Designing a minibinder against a nucleotidyltransferase domain

The target is a nucleotidyltransferase domain-containing protein from Anaerolineae.

Target sequence: MTEQLTPSLSNEIVRRIRATAEPEKIILFGSQARGESTANSDLDLFIIINSDLPRYKRAVPFYQALAGLGKAKDIVVYTPAEVAEWQTASCSLVATVLREGQVLYENQS

Starting binder sequence: QSEIERLVRELVERLLAARSEEEASRLFRSGTAEAKRRIAQTIPGEIARNIALNLARDFLERAYKEWKRRQ

Backbone model:
Amino acid sequence: MTEQLTPSLSNEIVRRIRATAEPEKIILFGSQARGESTANSDLDLFIIINSDLPRYKRAVPFYQALAGLGKAKDIVVYTPAEVAEWQTASCSLVATVLREGQVLYENQS
Amino acid sequence: QSEIERLVRELVERLLAARSEEEASRLFRSGTAEAKRRIAQTIPGEIARNIALNLARDFLERAYKEWKRRQ
Repeated sequence: MTEQLTPSLSNEIVRRIRATAEPEKIILFGSQARGESTANSDLDLFIIINSDLPRYKRAVPFYQALAGLGKAKDIVVYTPAEVAEWQTASCSLVATVLREGQVLYENQS
Repeated sequence: QSEIERLVRELVERLLAARSEEEASRLFRSGTAEAKRRIAQTIPGEIARNIALNLARDFLERAYKEWKRRQ
């Protein structure tokens, strides 16, 4: 485990999320994506996946899947339709993530 | 009525009163950061904090949409 996202930790994160559900995309955002992270920086993850849950509950299974990685986590889950709705609103979280984020995984299917 | 609910309501009211898109954008981002700080101070448990934070994000996004509609 390191203060920045190593390839090993990145692969483990992706593996655990995909074991829970198959997302369209997993994007690292926040200070780690900007190269500004410190030892105490959160692991900020933006997951794109269809879901029937209210947005505020969608991250719960992923928090459970990512338990024990030793980093504080901020997980946000949007559907592809919601990303399309918000991607052009430059102030939105979606637009910021798409502009500044680092794609960790993208489903090609 | 929790402290977090009162904070989010206040942040929403400030956002809806914005006088420009630049101000609305700033209030949306700063409001999210303030909510995150207050949640970390008052809610134990990572999952409960995340639920609260994402709910606050939902309210602020809805406020931004409503602000845009009113313009």

Every structure and outcome here is a computed prediction, and none has been checked by experiment.

With the starting design as the reference, what happens when the binder's third helix takes Asn50 to Glu, Leu53 to Met, Asp58 to Tyr and Glu61 to Gln?

Prediction: This variant is expected to be a much weaker binder, and it is set aside. In the reference, Asn50 hydrogen bonds to the target's Tyr63 and Ile75 backbone, while Asp58 and Glu61 form salt bridges with the target's Arg55. The variant cannot be placed reliably, so its contacts are unknown. Removing both charges near Arg55 may matter, but no single change can be blamed.

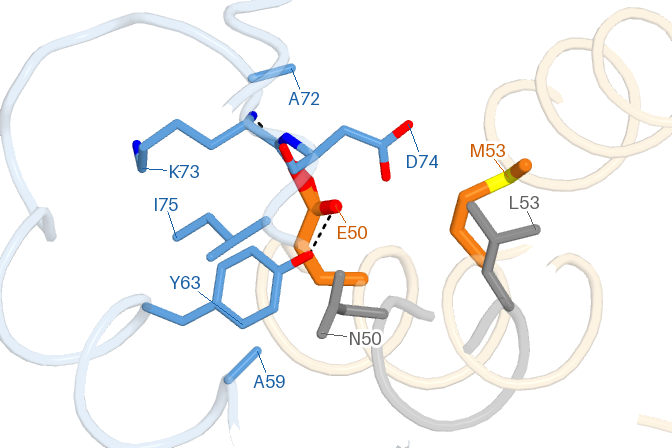
Asn50 to Glu and Leu53 to Met near the target's Tyr63, Asp74 and Ile75, with old side chains gray, new ones orange and target residues blue. Here and below, any dashes link polar atoms that lie close in one sampled model; the discussion ignores those that don't recur across predictions.

What if the only change is Glu61 to Lys?

Prediction: A much weaker binder is expected, so the reference stays. Besides pairing with Arg55, the binder's Glu61 hydrogen bonds to the target's Tyr78 and rests against its Trp86. With lysine, no dependable arrangement of the complex emerges. A positive charge facing an arginine is the likely trouble.

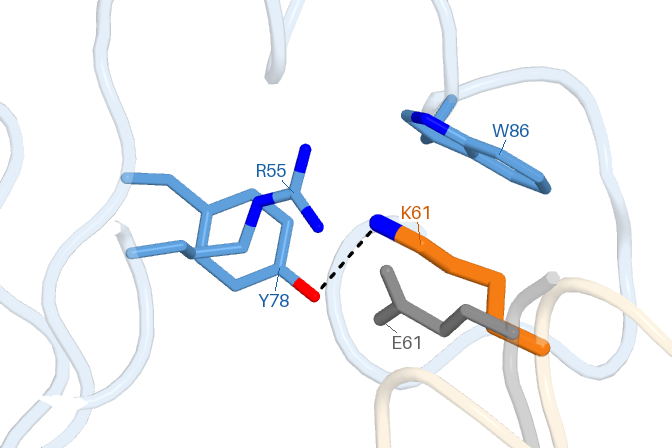
Glu61 to Lys with the target's Arg55, Tyr78 and Trp86.

How does the third helix respond to Leu53 to Tyr together with Glu61 to Phe?

Prediction: The variant is expected to be a weaker binder and is dropped. Tyr53, like the leucine, only grazes the target's Asp74. Phe61 still lies against the target's Trp86 but offers nothing polar to Arg55 or Tyr78. That loss is the more plausible cause, although the changes come as a pair.

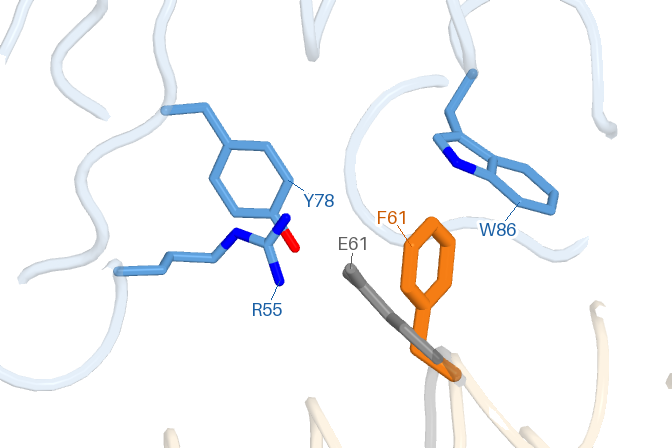
Glu61 to Phe with the target's Arg55, Tyr78 and Trp86.

What about Glu13 to Arg, in the binder's first helix?

Prediction: It is expected to bind about as well as the reference, which is retained. Neither side chain makes lasting contact with the target, which probably explains why a charge reversal is tolerated here.

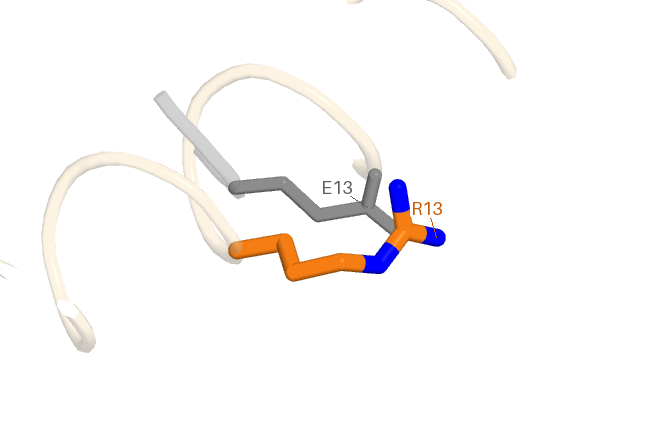
Glu13 to Arg, with no target residue close enough to draw.

Suppose the third helix takes Leu55 to Met, Asp58 to Glu, Tyr64 to Val and Lys65 to Leu. What follows?

Prediction: Expected binding is essentially unchanged, and the reference stands. Met55 keeps the contact with the target's Tyr56, but Glu58 lacks the salt bridge to its Arg55. Val64 touches the target's Cys91 without reaching Trp86, and Leu65 keeps Trp86 while giving up the target's Glu85. Elsewhere, the binder's Lys36 loses its pairing with Asp74, while its Glu21, Phe28 and Arg57 gain packing. Gains and losses may cancel.

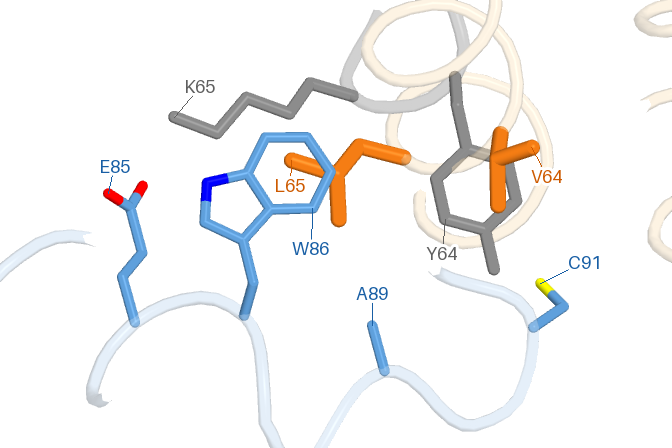
Lys65 to Leu and Tyr64 to Val with the target's Glu85, Trp86 and Cys91.

And Asp58 to Glu by itself?

Prediction: This variant is expected to be a stronger binder, and it becomes the reference. The aspartate packs and forms a salt bridge with the target's Arg55, whereas the longer glutamate merely brushes Arg55 and Tyr56. The contacts do not explain the gain. Glutamate generally suits a helix better than aspartate, which could contribute.

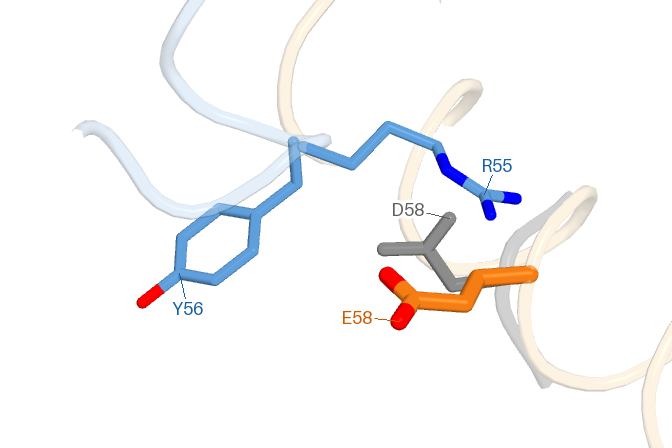
Asp58 to Glu with the target's Arg55 and Tyr56.

What comes of Phe28 to Leu in the second helix, with Glu46 to Phe, Arg57 to Asn and Lys65 to Met in the third?

Prediction: The result is expected to be a weaker binder and is not kept. Leu28 settles against the target's Cys91, and Phe46 against its Tyr63 and Ala72. However, Glu46's salt bridge and backbone hydrogen bond to the target's Lys73 disappear. Asn57 loses both Asp74 and Leu93 on the target, and Met65 keeps Trp86 but loses Glu85. The new packing seems not to repay the lost charge pairs.

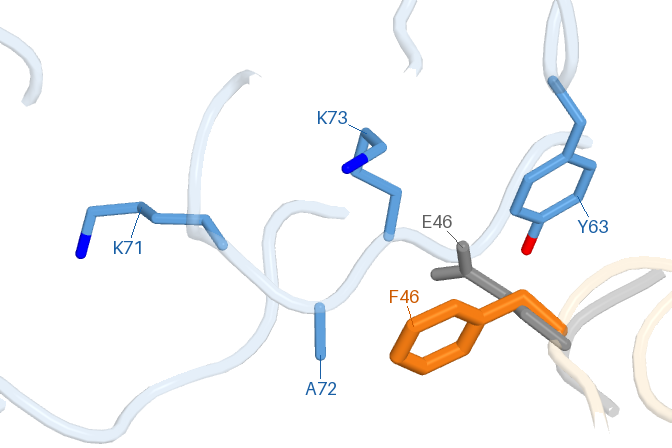
Glu46 to Phe with the target's Tyr63, Ala72 and Lys73.

How does Ser25 to Asp, in the second helix, fare alongside Glu61 to Lys?

Prediction: We expect a much weaker binder, and the reference holds. Asp25 packs against the target's Cys91, which the serine only skims. Lys61 stays on the target's Trp86, but loses the Tyr78 hydrogen bond and puts a positive charge near Arg55. Since this lysine is also damaging alone, it is the likelier cause.

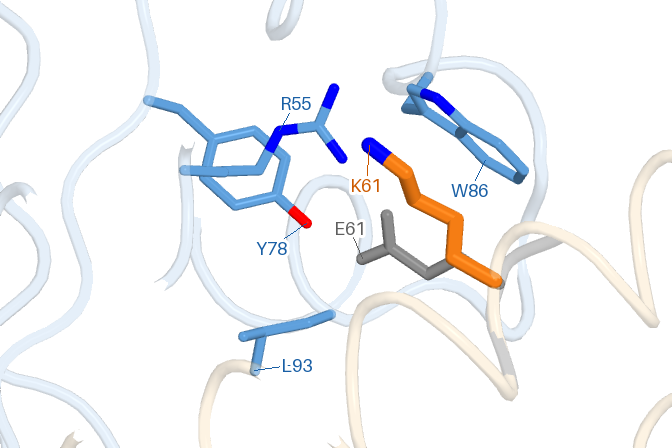
Glu61 to Lys with the target's Arg55, Tyr78 and Trp86.

What does an uncharged side chain do at that position, with Glu61 to Val alone?

Prediction: This too is expected to be a much weaker binder and is discarded. Valine touches the target's Trp86 but cannot bond to Arg55 or Tyr78. Farther off, the binder's Ile47 leaves the target's Tyr63 and its Glu21 meets Cys91. Valine brings no charge repulsion, so the glutamate's own interactions appear valuable, though valine's poor fit in helices may add to the cost.

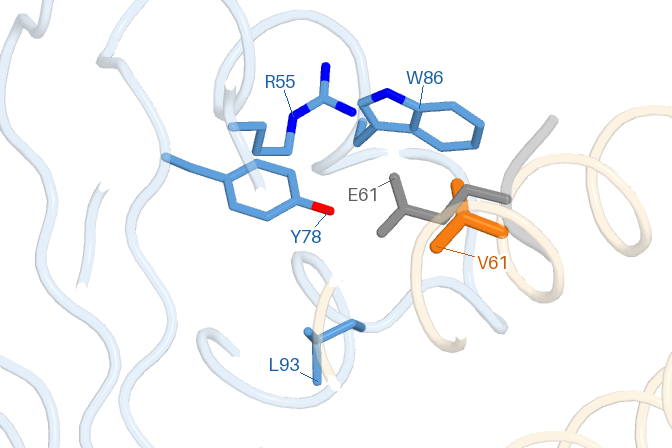
Glu61 to Val with the target's Arg55, Tyr78 and Trp86.

What is the effect of Asn50 to Val, in the third helix?

Prediction: The variant is expected to be a weaker binder, so Asn50 stays. Valine preserves packing on the target's Tyr63 but cannot replace the amide's hydrogen bonds to Tyr63 and the Ile75 backbone. The binder's Glu46, a turn away, also loses its bonds to the target's Lys73. Asn50 thus seems to help hold this stretch of helix against the target's strand.

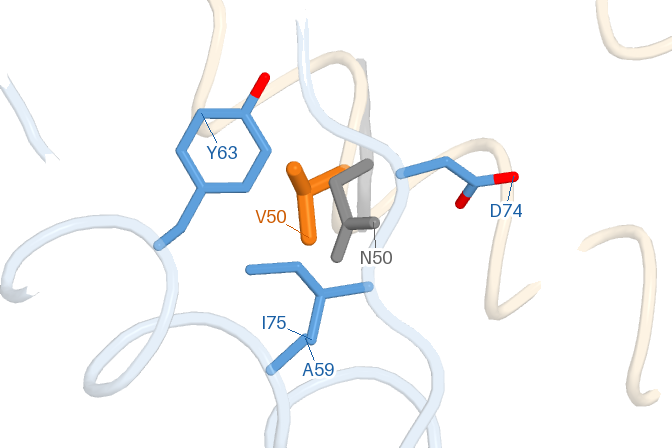
Asn50 to Val with the target's Tyr63, Asp74 and Ile75.

What if Glu21 to Thr, in the second helix, joins Asn54 to Tyr, Leu55 to Phe and Lys65 to Arg in the third?

Prediction: A much weaker binder is expected, and none of these is adopted. Tyr54 packs on the target's Arg55 and Tyr56, and exchanges the asparagine's hydrogen bond to the Ile75 backbone for one to the Val77 backbone. Phe55 and Arg65 keep their predecessors' contacts, and Thr21 gives up only a glancing one. The binder's Ile51 comes off the target's Val60. Perhaps the neighboring rings crowd the helix out of position.

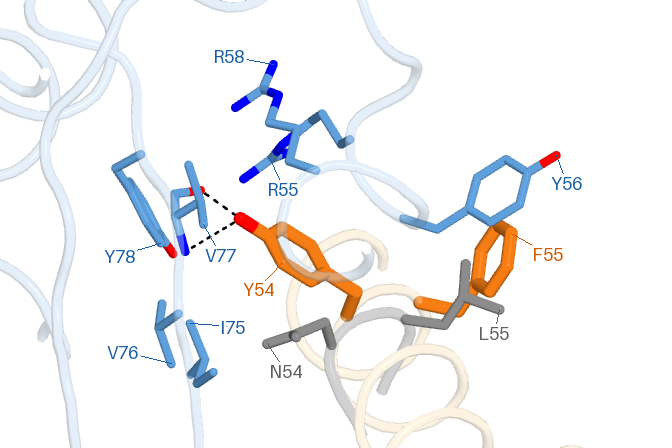
Asn54 to Tyr and Leu55 to Phe with the target's Arg55, Tyr56, Ile75 and Val77.

How do Ile51 to Met and Leu55 to Ala, a turn apart in the third helix, work together?

Prediction: The pair is expected to make a stronger binder, and it becomes the reference. Met51 covers the target's Tyr56 and Val60 as isoleucine does, while Ala55 hardly reaches Tyr56. The binder's Glu61 gains packing on Tyr78, but its Lys36, Ile47 and Asn54 lose contacts with Asp42, Val60 and Tyr56, respectively. A flexible side chain beside a small one may seat the helix better, though the contacts give no clear explanation.

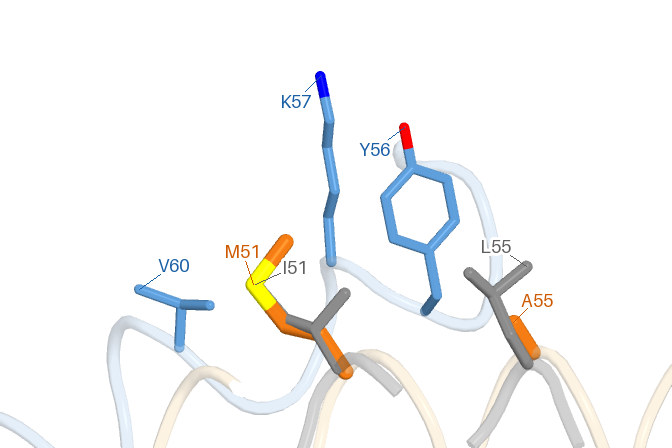
Ile51 to Met and Leu55 to Ala with the target's Tyr56, Lys57 and Val60.

What happens with Glu46 to Asp, Asn50 to Tyr, Asn54 to Asp and Tyr64 to Arg, all along the third helix?

Prediction: This variant is expected to be a much weaker binder, leaving the reference in place. Its position on the target is too uncertain to assign contacts. In the reference, Glu46, Asn50 and Asn54 hydrogen bond to the backbone of the target's Lys73 and Ile75, and Tyr64 lies on its Trp86 and Cys91. Disturbing that whole row plausibly undoes the fit. Asp54, for instance, lacks an amide group to donate a hydrogen bond.

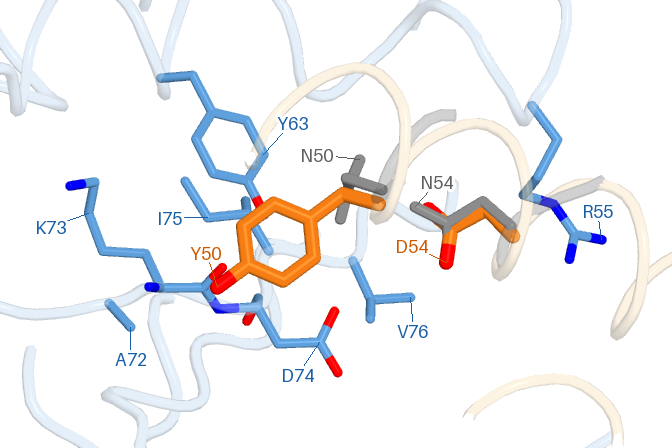
Asn50 to Tyr and Asn54 to Asp, with the variant laid onto the earlier design's pose near the target's Tyr63, Asp74 and Ile75.

Consider Phe28 to Met in the second helix, with Glu46 to Asp, Ile47 to Pro and Glu61 to Arg in the third. How does that compare?

Prediction: It is expected to be a much weaker binder and is left behind. Arg61 brings like charge near the target's Arg55 and loses Tyr78. The shorter Asp46 no longer bonds to the target's Lys73, Pro47 touches Val60 instead of Tyr63, and Met28 largely withdraws from Cys91 and Ser92. Proline may also distort the helix. Some contacts form elsewhere, apparently without compensating.

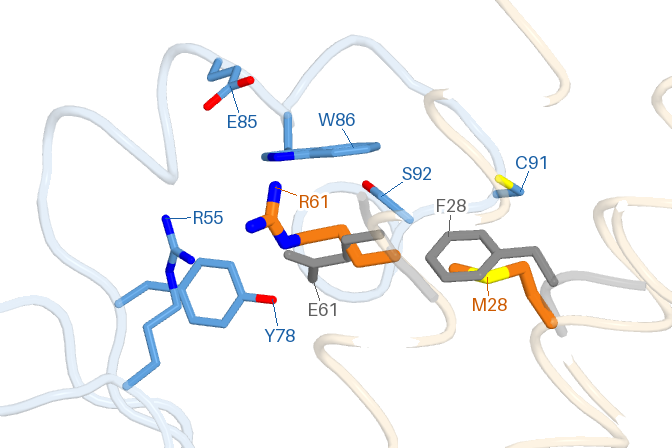
Glu61 to Arg and Phe28 to Met with the target's Arg55, Tyr78, Trp86 and Cys91.

What about Ser25 to Ala, Phe28 to Leu and Arg29 to Gln in the second helix, plus Leu53 to Arg in the third?

Prediction: A stronger binder is expected, and this becomes the reference. Ala25 stays against the target's Cys91, Leu28 makes less contact than the phenylalanine, and Gln29 adds a hydrogen bond to the Cys91 backbone. Arg53 forms a salt bridge with the target's Asp74, taking over from the binder's Arg57. The binder's Asn54 also regains packing on Tyr56. The new polar bonds may account for the gain, but no change is isolated.

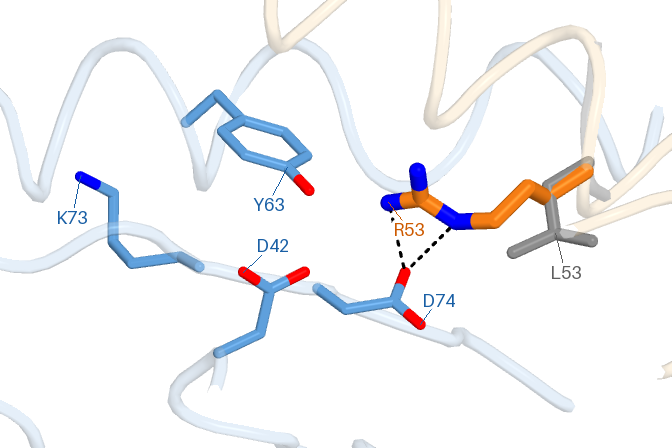
Leu53 to Arg with the target's Asp42, Tyr63, Lys73 and Asp74.

On this reference, what does Glu61 to Lys do?

Prediction: Once more, the variant is expected to be a much weaker binder and is not kept. Lysine remains on the target's Trp86, but loses Tyr78 and faces Arg55 with the same charge. The binder's Asn50 loses its hydrogen bonds to Tyr63 and Asp74, while its Arg57 regains Asp74 and leaves Leu93. The disturbance seems to spread along the helix.

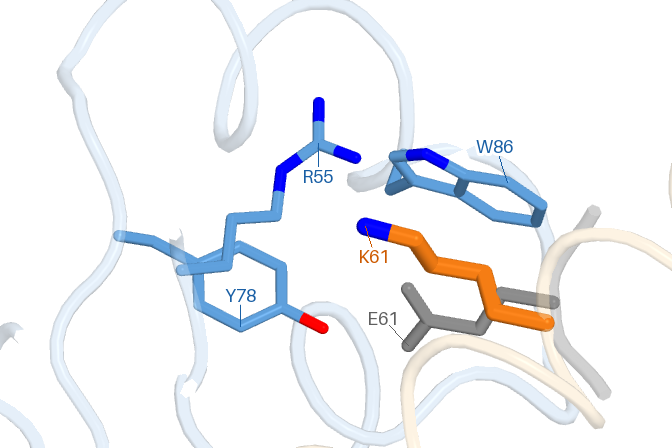
Glu61 to Lys with the target's Arg55, Tyr78 and Trp86.

The best design overall carries Ser25 to Ala, Phe28 to Leu, Arg29 to Gln, Ile51 to Met, Leu53 to Arg, Leu55 to Ala and Asp58 to Glu. It is expected to be a much stronger binder than the starting design, and its interface is predicted with confidence.

Final binder sequence: QSEIERLVRELVERLLAARSEEEAARLLQSGTAEAKRRIAQTIPGEIARNMARNAAREFLERAYKEWKRRQ

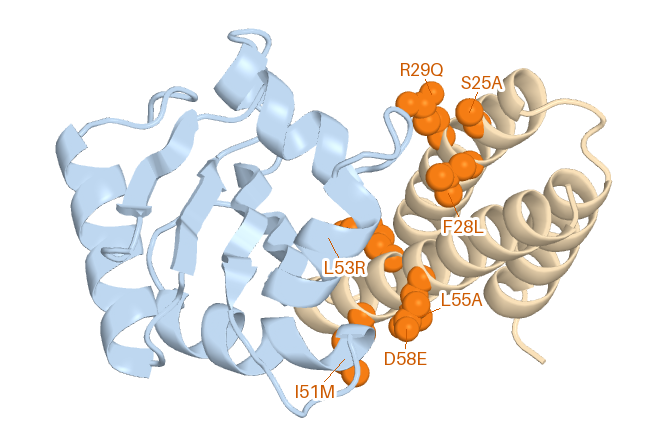
The whole final complex, with the target pale blue, the binder pale orange and the side chains that differ from the start as orange spheres.

What, then, does this target want? The predictions most clearly favor glutamate at binder position 61, meeting the target's Arg55, Tyr78 and Trp86. They favor Asn50 for hydrogen bonds to the target's Tyr63 and Ile75 backbone and, less directly, Glu46 and Asn54 along the same strand. Glutamate is preferred over aspartate at 58.

From grouped changes, the predictions favor the binder's Met51 with a small Ala55 over the target's Tyr56 and Val60, Arg53 opposite Asp74, and Ala25 and Gln29 at Cys91. The binder's Tyr64 and Lys65 cover Trp86 but appear more replaceable. The predictions argue against positive or purely hydrophobic side chains at 61, against giving up the amide at 50 and, more tentatively, against bulky rings at both 54 and 55.